# A nanobody against a tail assembly chaperone protein

An isoleucine on a strand of the tail assembly chaperone protein, our target, offers its branched, nonpolar side chain to two loops of a nanobody at once. Around it lie the rest of that strand and nearby helices. All structures and binding effects described here are computed, and none is measured.

Target sequence: MREAKTITLQDGERKFTFSIKPMSALKAERWLIRAAFALGGGLSSLTKDADATEIVKALSSVDYDKVAPLWDELLSCCEIVQGGATIPVDADTLDGKIDYPTTVFLLKAAAVQANFGFFGKGGFSHFLSTMRGVLTS

Starting nanobody: QVQLVESGGGLVQAGGSLRLSCAASGSGFIPDNAGWYRQAPGKQRELVATISFGGITNYADSVKGRFTISRDNAKNTVYLQMNSLKPEDTAVYYCRHTGIFEDDGPDYWGQGTQVTVSS

Backbone model:
Amino acid sequence: MREAKTITLQDGERKFTFSIKPMSALKAERWLIRAAFALGGGLSSLTKDADATEIVKALSSVDYDKVAPLWDELLSCCEIVQGGATIPVDADTLDGKIDYPTTVFLLKAAAVQANFGFFGKGGFSHFLSTMRGVLTS
Amino acid sequence: QVQLVESGGGLVQAGGSLRLSCAASGSGFIPDNAGWYRQAPGKQRELVATISFGGITNYADSVKGRFTISRDNAKNTVYLQMNSLKPEDTAVYYCRHTGIFEDDGPDYWGQGTQVTVSS
Repeated sequence: MREAKTITLQDGERKFTFSIKPMSALKAERWLIRAAFALGGGLSSLTKDADATEIVKALSSVDYDKVAPLWDELLSCCEIVQGGATIPVDADTLDGKIDYPTTVFLLKAAAVQANFGFFGKGGFSHFLSTMRGVLTS
Repeated sequence: QVQLVESGGGLVQAGGSLRLSCAASGSGFIPDNAGWYRQAPGKQRELVATISFGGITNYADSVKGRFTISRDNAKNTVYLQMNSLKPEDTAVYYCRHTGIFEDDGPDYWGQGTQVTVSS
């Protein structure tokens, strides 16, 4: 079982610490397949060296209805660490606590990195392209 | 593979200013933490300033109020603005990039740029 990873992000003048627990192997595999199909032709716009932020940008440029569940699943890996307790990340906690959309973007990128960073730089985009080709051929 | 290229070093009079740049080449934006370190002759390499992926900055006590670290993610570049320079700031300055999580990830160093502050 993969260990949770910790990151602290700035949101204006405030700091928030997040704990991110990678998805199970099966959930991660299903997520990757769904991401590859959601990107579709957009996979050709990713560089071979694409990192987590470039992946988030690519998924953010496709039809929202296709990607909204993917973001919900990634964000559900996250908790805010506050005062010795943890608070689940979801739309209500983000709307109630986070002021800047760039913080949400960075958290999504961190969640992608936590879940799929084992591929190394560029390996994530290469894996998605390979899966897309296999599944569509 | 990421390569880090420092620039902006040189000779400057005490009280002057320099701006160091550290450009990441060979790839696009990196979700990482960055920092500047320095090593004076005969001394150990020491931390100068850090900036996290989320924008949190920290400074060595010896440079607080005089140095400012910043980053421009669109250019994959990290900066160190050095004001009110002193002869004791003379050193080779190195940039460093590490993974975004507190205890793992890649660790890259630049080759360094010389800063010399004359009295």

Numbering runs sequentially along each chain, with no antibody scheme. The isoleucine is target Ile7, initially contacted by nanobody Phe53 in CDR2 and by Ile100 and Phe101 in CDR3. Every substitution is in the nanobody, and each mutant is compared with the reference, the best design so far.

## CDR3 between strand and helix

What happens to predicted binding with Phe101Leu is that it falls sharply. The original ring spans target Lys5, Thr6 and Ile7 on the strand and Ala110, Gln113 and Ala114 on a helix. The mutant has no reliable pose, so we can only infer that leucine, though hydrophobic, cannot replace that broad, flat surface.

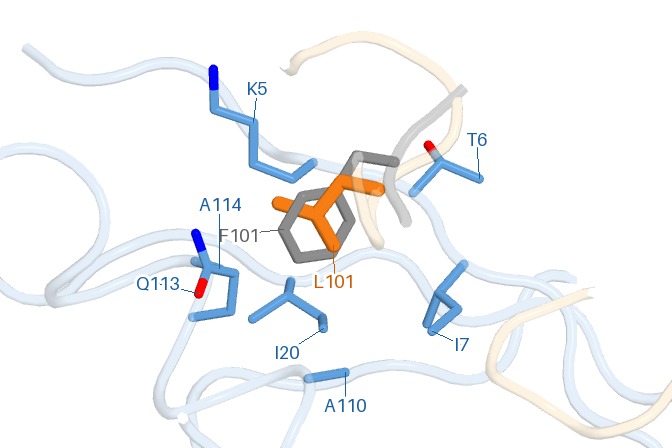
Phe101Leu near target Lys5, Ile7 and Ala114, with the old side chain gray, the new one orange and target residues blue. Only one of the repeated predictions is pictured each time, with dashes for its possible hydrogen bonds; some don't hold up in repeat predictions, and the text doesn't count them.

## CDR2 and the strand

Consequence of Gly54Ser: weakened binding, as modelled. This CDR2 glycine only grazes target Leu106, whereas serine lies against target Leu9 and hydrogen-bonds to the Gln10 backbone. The pose shifts, however, and despite some gains elsewhere, nanobody Glu102 loses its packing and backbone hydrogen bond with target Thr6. A new bond need not pay for a rearrangement.

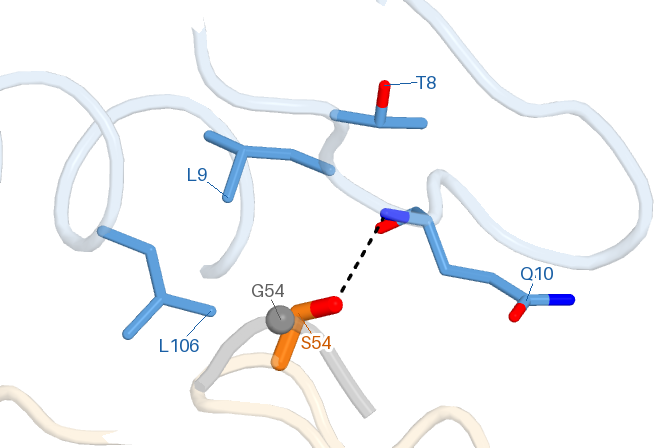
Gly54Ser with target Leu9, Gln10 and Leu106.

The model suggests that Gly54Trp leaves affinity for the target lower than before. The large ring reaches target Thr53, Leu106 and Ala109, but neighboring nanobody Phe53 gives up Ile7 and Leu106, touching target Asp51 instead. Both small and large side chains disturb other contacts here, so glycine probably suits the available space.

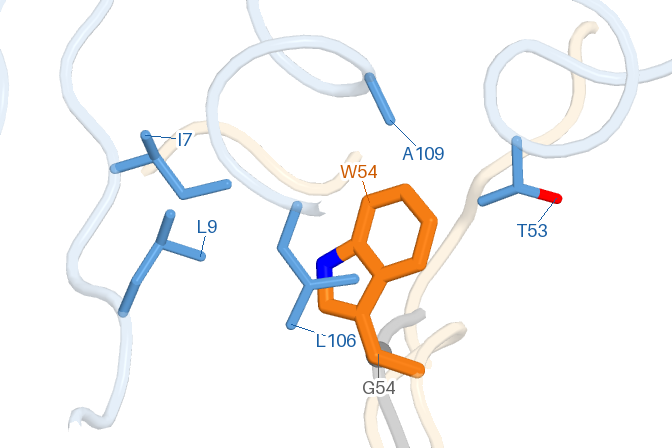
Gly54Trp with target Ile7, Thr53, Leu106 and Ala109, the old nanobody laid onto the new pose.

## CDR1 and the helices

It is the Pro31Phe mutant that is assessed here, and its predicted binding is stronger than that of the reference. Proline contacts only target Asp51, while phenylalanine covers target Ala52, Thr53, Val56 and Ala109. These small side chains plausibly make a good bed for a ring. The pose shifts, and nanobody Asp103 gains a salt bridge with target Lys5 while Glu102 lets go of target Thr6. This mutant becomes the reference.

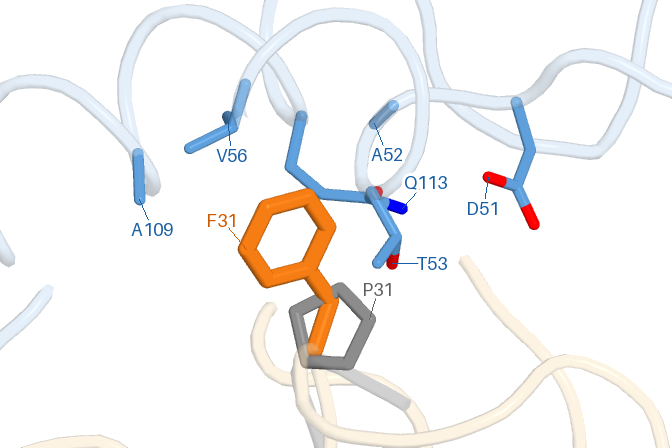
Pro31Phe with target Asp51, Ala52, Thr53, Val56 and Ala109.

## CDR3 against the helix

With Ile100Tyr, computed binding goes down steeply. The isoleucine rests on target Ala110 and Gln113 in the reference, and the mutant yields no trustworthy pose. A longer, rigid ring with a polar tip may simply not fit here.

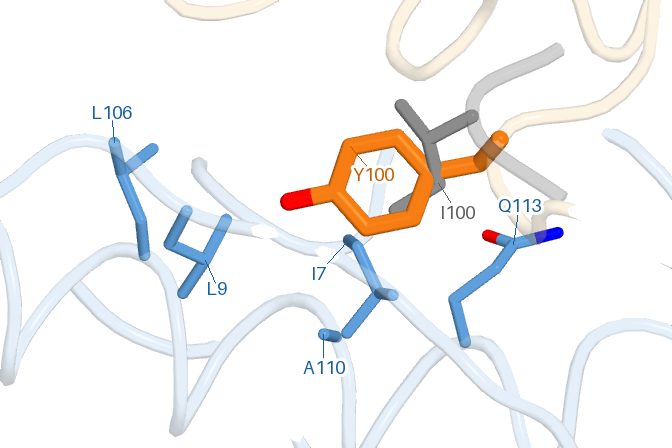
Ile100Tyr with target Ile7, Ala110 and Gln113.

## The base of CDR1

Predicted consequence of Ala34Asn: strengthened binding. Neither residue touches the target consistently, so contacts do not explain the gain, though an effect on loop shape is conceivable. Asn34 joins Phe31 in the reference.

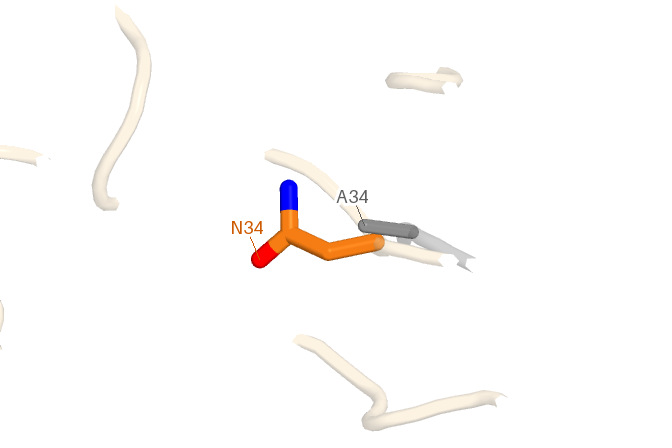
Ala34Asn, with no target residue close enough to draw.

## The edges of the interface

The model suggests that Ile56Asn leaves affinity far lower than before. In CDR2, isoleucine lies across target Thr8, Gln10 and Lys15. Asparagine keeps only Gln10, and the backbone hydrogen bond that nanobody Gly54 makes to Gln10 in the reference disappears. Polar target residues still have carbon-rich portions, which isoleucine probably covers better.

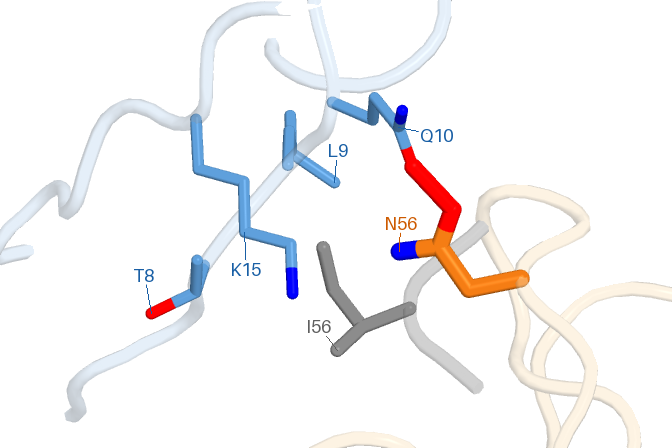
Ile56Asn with target Thr8, Gln10 and Lys15.

For the Asp104Ile mutant, predicted binding is weaker than that of the reference. This CDR3 aspartate only brushes target Lys5, Gln113, Gly117 and Phe118. Isoleucine settles against all but Gln113, and nanobody Ile30 gains target Thr53. Losing a negative charge near Lys5 may outweigh the added packing.

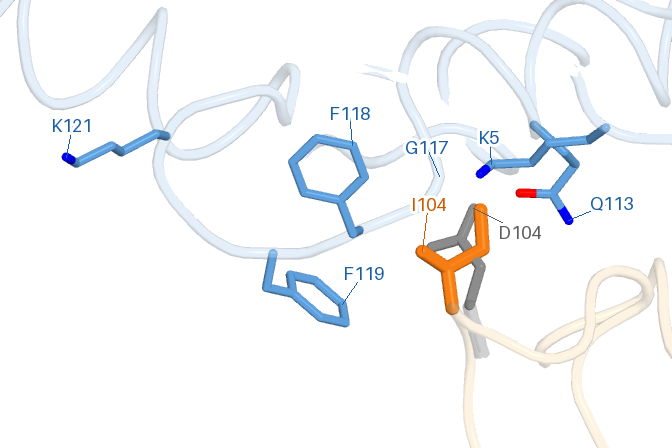
Asp104Ile with target Lys5, Gln113, Gly117 and Phe118.

## The nonpolar patch around target Ile7

What happens to modelled binding with Phe53Leu is that it drops heavily. The CDR2 ring bridges target Ile7 and Leu9 on the strand and Leu106 on the helix. The mutant cannot be placed with confidence, but leucine may be too short to span them.

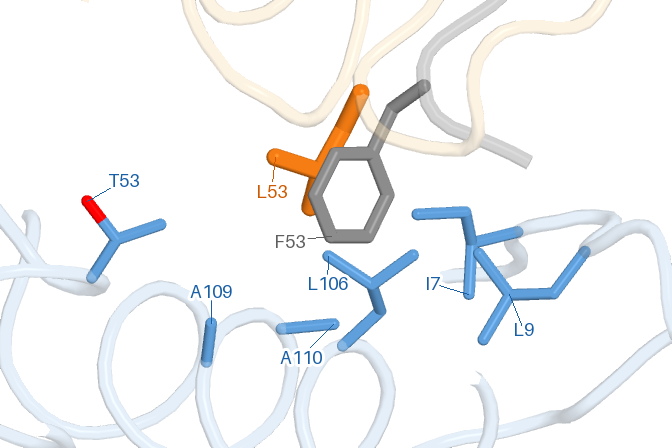
Phe53Leu with target Ile7, Leu9 and Leu106.

Consequence of Phe101Leu, now in the reference carrying Phe31 and Asn34: greatly weakened binding in the model. Phenylalanine here contacts target Lys5, Ile7, Ala110, Gln113 and Ala114, and leucine again gives no dependable pose. The CDR1 gains do not appear to compensate.

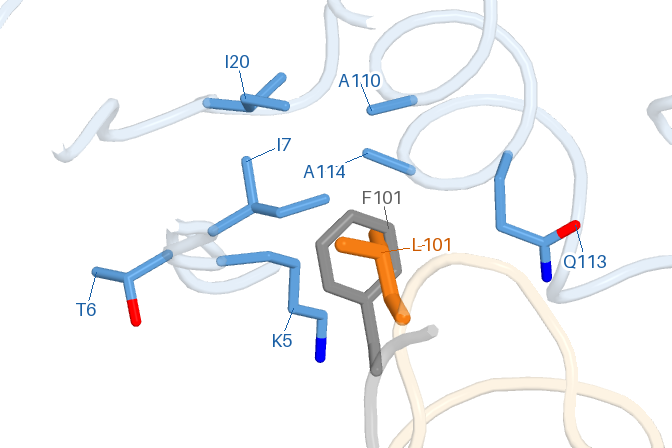
Phe101Leu with target Lys5, Ile7, Ala110, Gln113 and Ala114.

The model suggests that Phe53Met leaves affinity lower than before. Methionine retains target Leu106 but loses Ile7 and Leu9, and nanobody Phe101 also slips off Ile7. Its length may explain why it fares less poorly than leucine, yet a thin, flexible chain covers less than a ring.

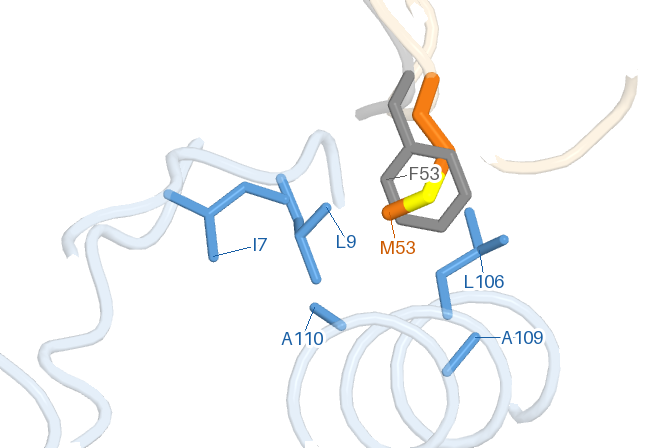
Phe53Met with target Ile7, Leu9 and Leu106.

Next is the Phe101Val mutant, whose computed binding is much weaker than that of the reference. No credible pose emerges. Valine is presumably too small to reach both target Ile7 and the helix at Ala114, as the ring does.

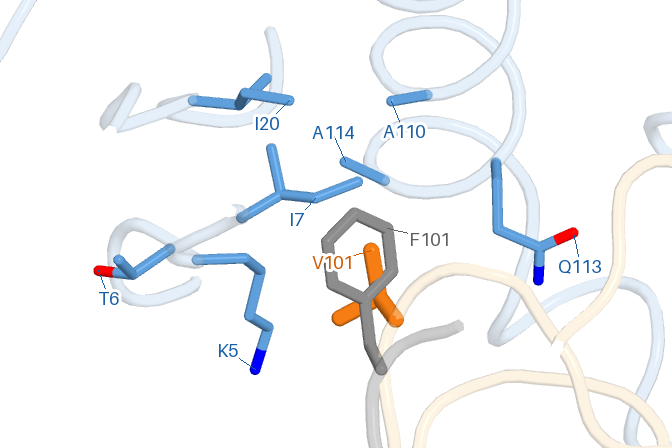
Phe101Val with target Ile7, Ala110 and Ala114.

With Phe101Asp, predicted binding goes down sharply, and the pose is uncertain. Target Lys5 might seem a partner for a carboxylate, but the ring's other neighbors include Ile7 and two alanines, among which a charge would probably be costly to bury.

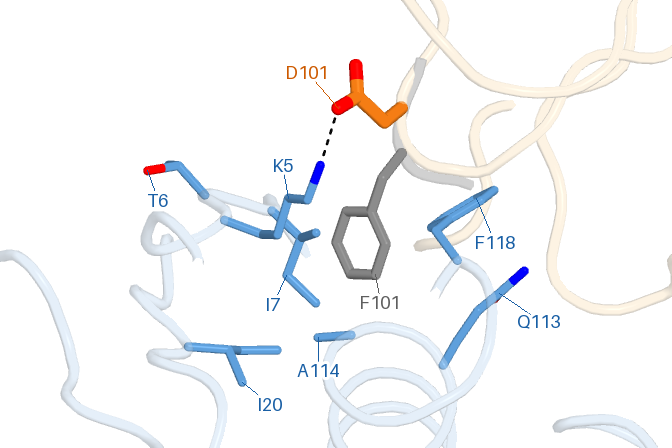
Phe101Asp with target Lys5, Ile7 and Ala114.

Expected consequence of Phe101Asn: severely weakened binding. Again the mutant has no reliable placement. Asparagine is neutral, so charge alone cannot account for the losses here, and the missing ring is the likelier common cause.

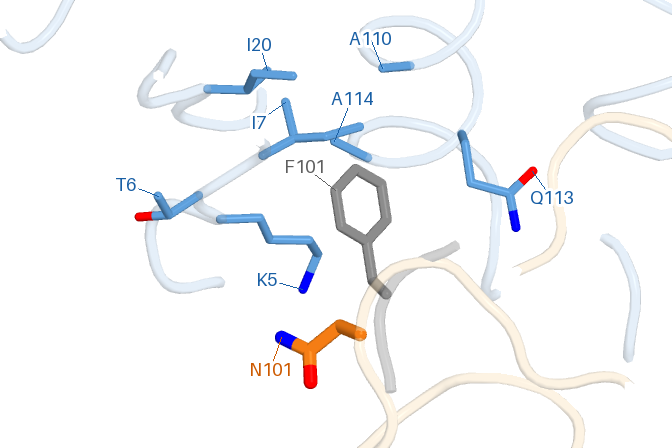
Phe101Asn with target Lys5, Ile7, Gln113 and Ala114.

The model suggests that Phe101Ile leaves affinity far below the reference. This time there is a pose to read: isoleucine keeps target Lys5, Gln113 and Ala114 but loses Ile7 and Ala110. New packing of nanobody Phe31 on target Phe105, and of Asp104 on target Lys5, does not make up the difference. Hydrophobicity seems insufficient without the ring's size and shape.

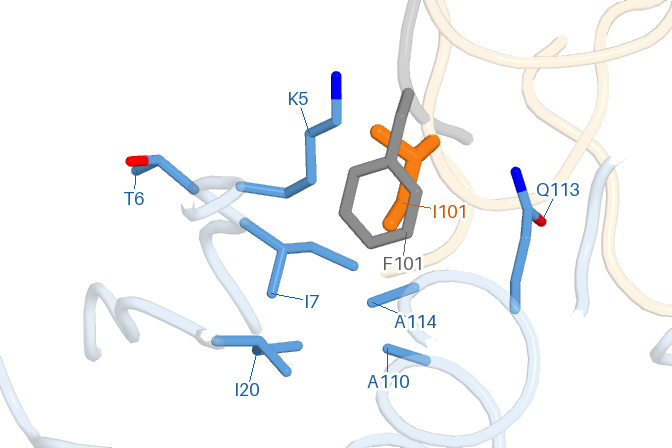
Phe101Ile with target Lys5, Ile7, Ala110, Gln113 and Ala114.

## The far end of CDR3

It is the Pro106Arg mutant that is assessed here, and its predicted binding is on par with the reference. Neither side chain holds a lasting target contact. Nanobody Ile30 gains target Thr53 while Phe101 loses target Ile7, and the reference stands.

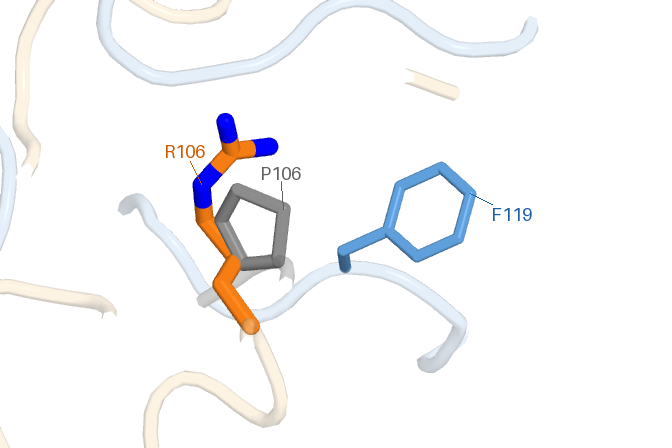
Pro106Arg with target Phe119.

What happens to computed binding with Pro106Val is that it stays put. Valine also lacks a stable contact. The same exchange at Ile30 and Phe101 occurs, and nanobody Asp104 adds a hydrogen bond to target Gln113. Tolerance of such different residues suggests a peripheral position, and proline is kept.

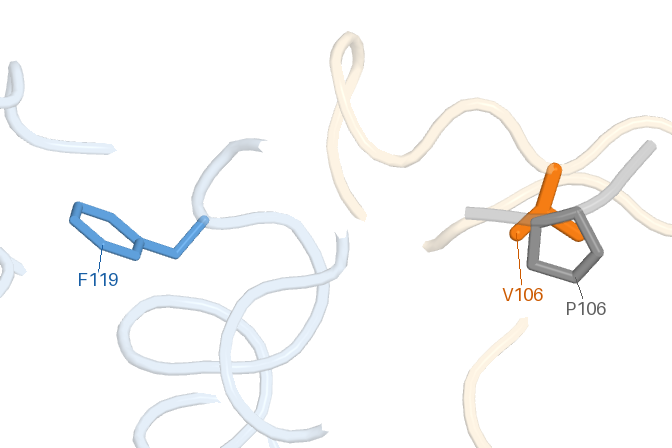
Pro106Val with target Phe119.

## The middle of CDR1

Consequence of Asp32Thr: strengthened binding, by prediction. Neither residue engages the target steadily, but nanobody Phe31 trades target Val56 for Gln113, and Phe101 gains target Ile20. The effect is probably indirect, perhaps through how the loop seats its ring. This mutant becomes the reference.

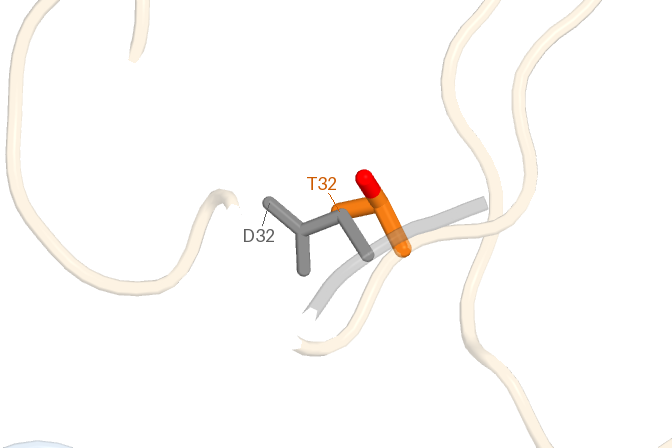
Asp32Thr, with no target residue near enough to show.

## The whole interface

The best design carries Pro31Phe, Asp32Thr and Ala34Asn, all in CDR1. Its interface is modelled with confidence, and its predicted binding is far stronger than at the start.

Final nanobody: QVQLVESGGGLVQAGGSLRLSCAASGSGFIFTNNGWYRQAPGKQRELVATISFGGITNYADSVKGRFTISRDNAKNTVYLQMNSLKPEDTAVYYCRHTGIFEDDGPDYWGQGTQVTVSS

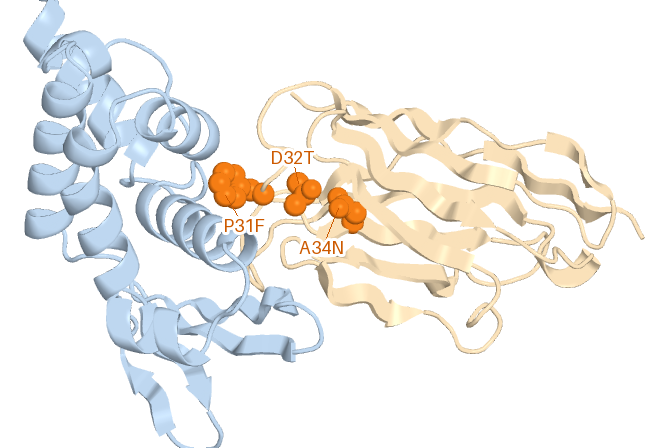
The final complex, with the target pale blue, the nanobody pale orange and the side chains that differ from the start as orange spheres.

## What this target wants

The predictions favor three phenylalanines on the nanobody. Phe101 covers target Lys5, Ile7, Ile20, Ala110, Gln113 and Ala114. Phe53 covers target Ile7, Leu9, Leu106 and Ala110, and Phe31 covers target Ala52, Thr53, Ala109 and Gln113. Branched nonpolar residues support them, with Ile100 beside target Ile7 and the helix, and Ile56 across target Thr8, Gln10 and Lys15.

They also favor glycine at nanobody position 54, whose backbone bonds to target Gln10, and aspartate at 104, which forms a salt bridge with target Lys5 in the final model. Thr32 and Asn34 seem to help indirectly. Nanobody Ser27 hydrogen-bonds to target Asp51 but is untested, and position 106 appears permissive, although its proline ends up against target Phe119.

The computed results argue against aliphatic replacements at 53 or 101, small polar residues at 56 or 101, tyrosine at 100, and buying extra contacts at 54 or 104 at the expense of existing fit or charge.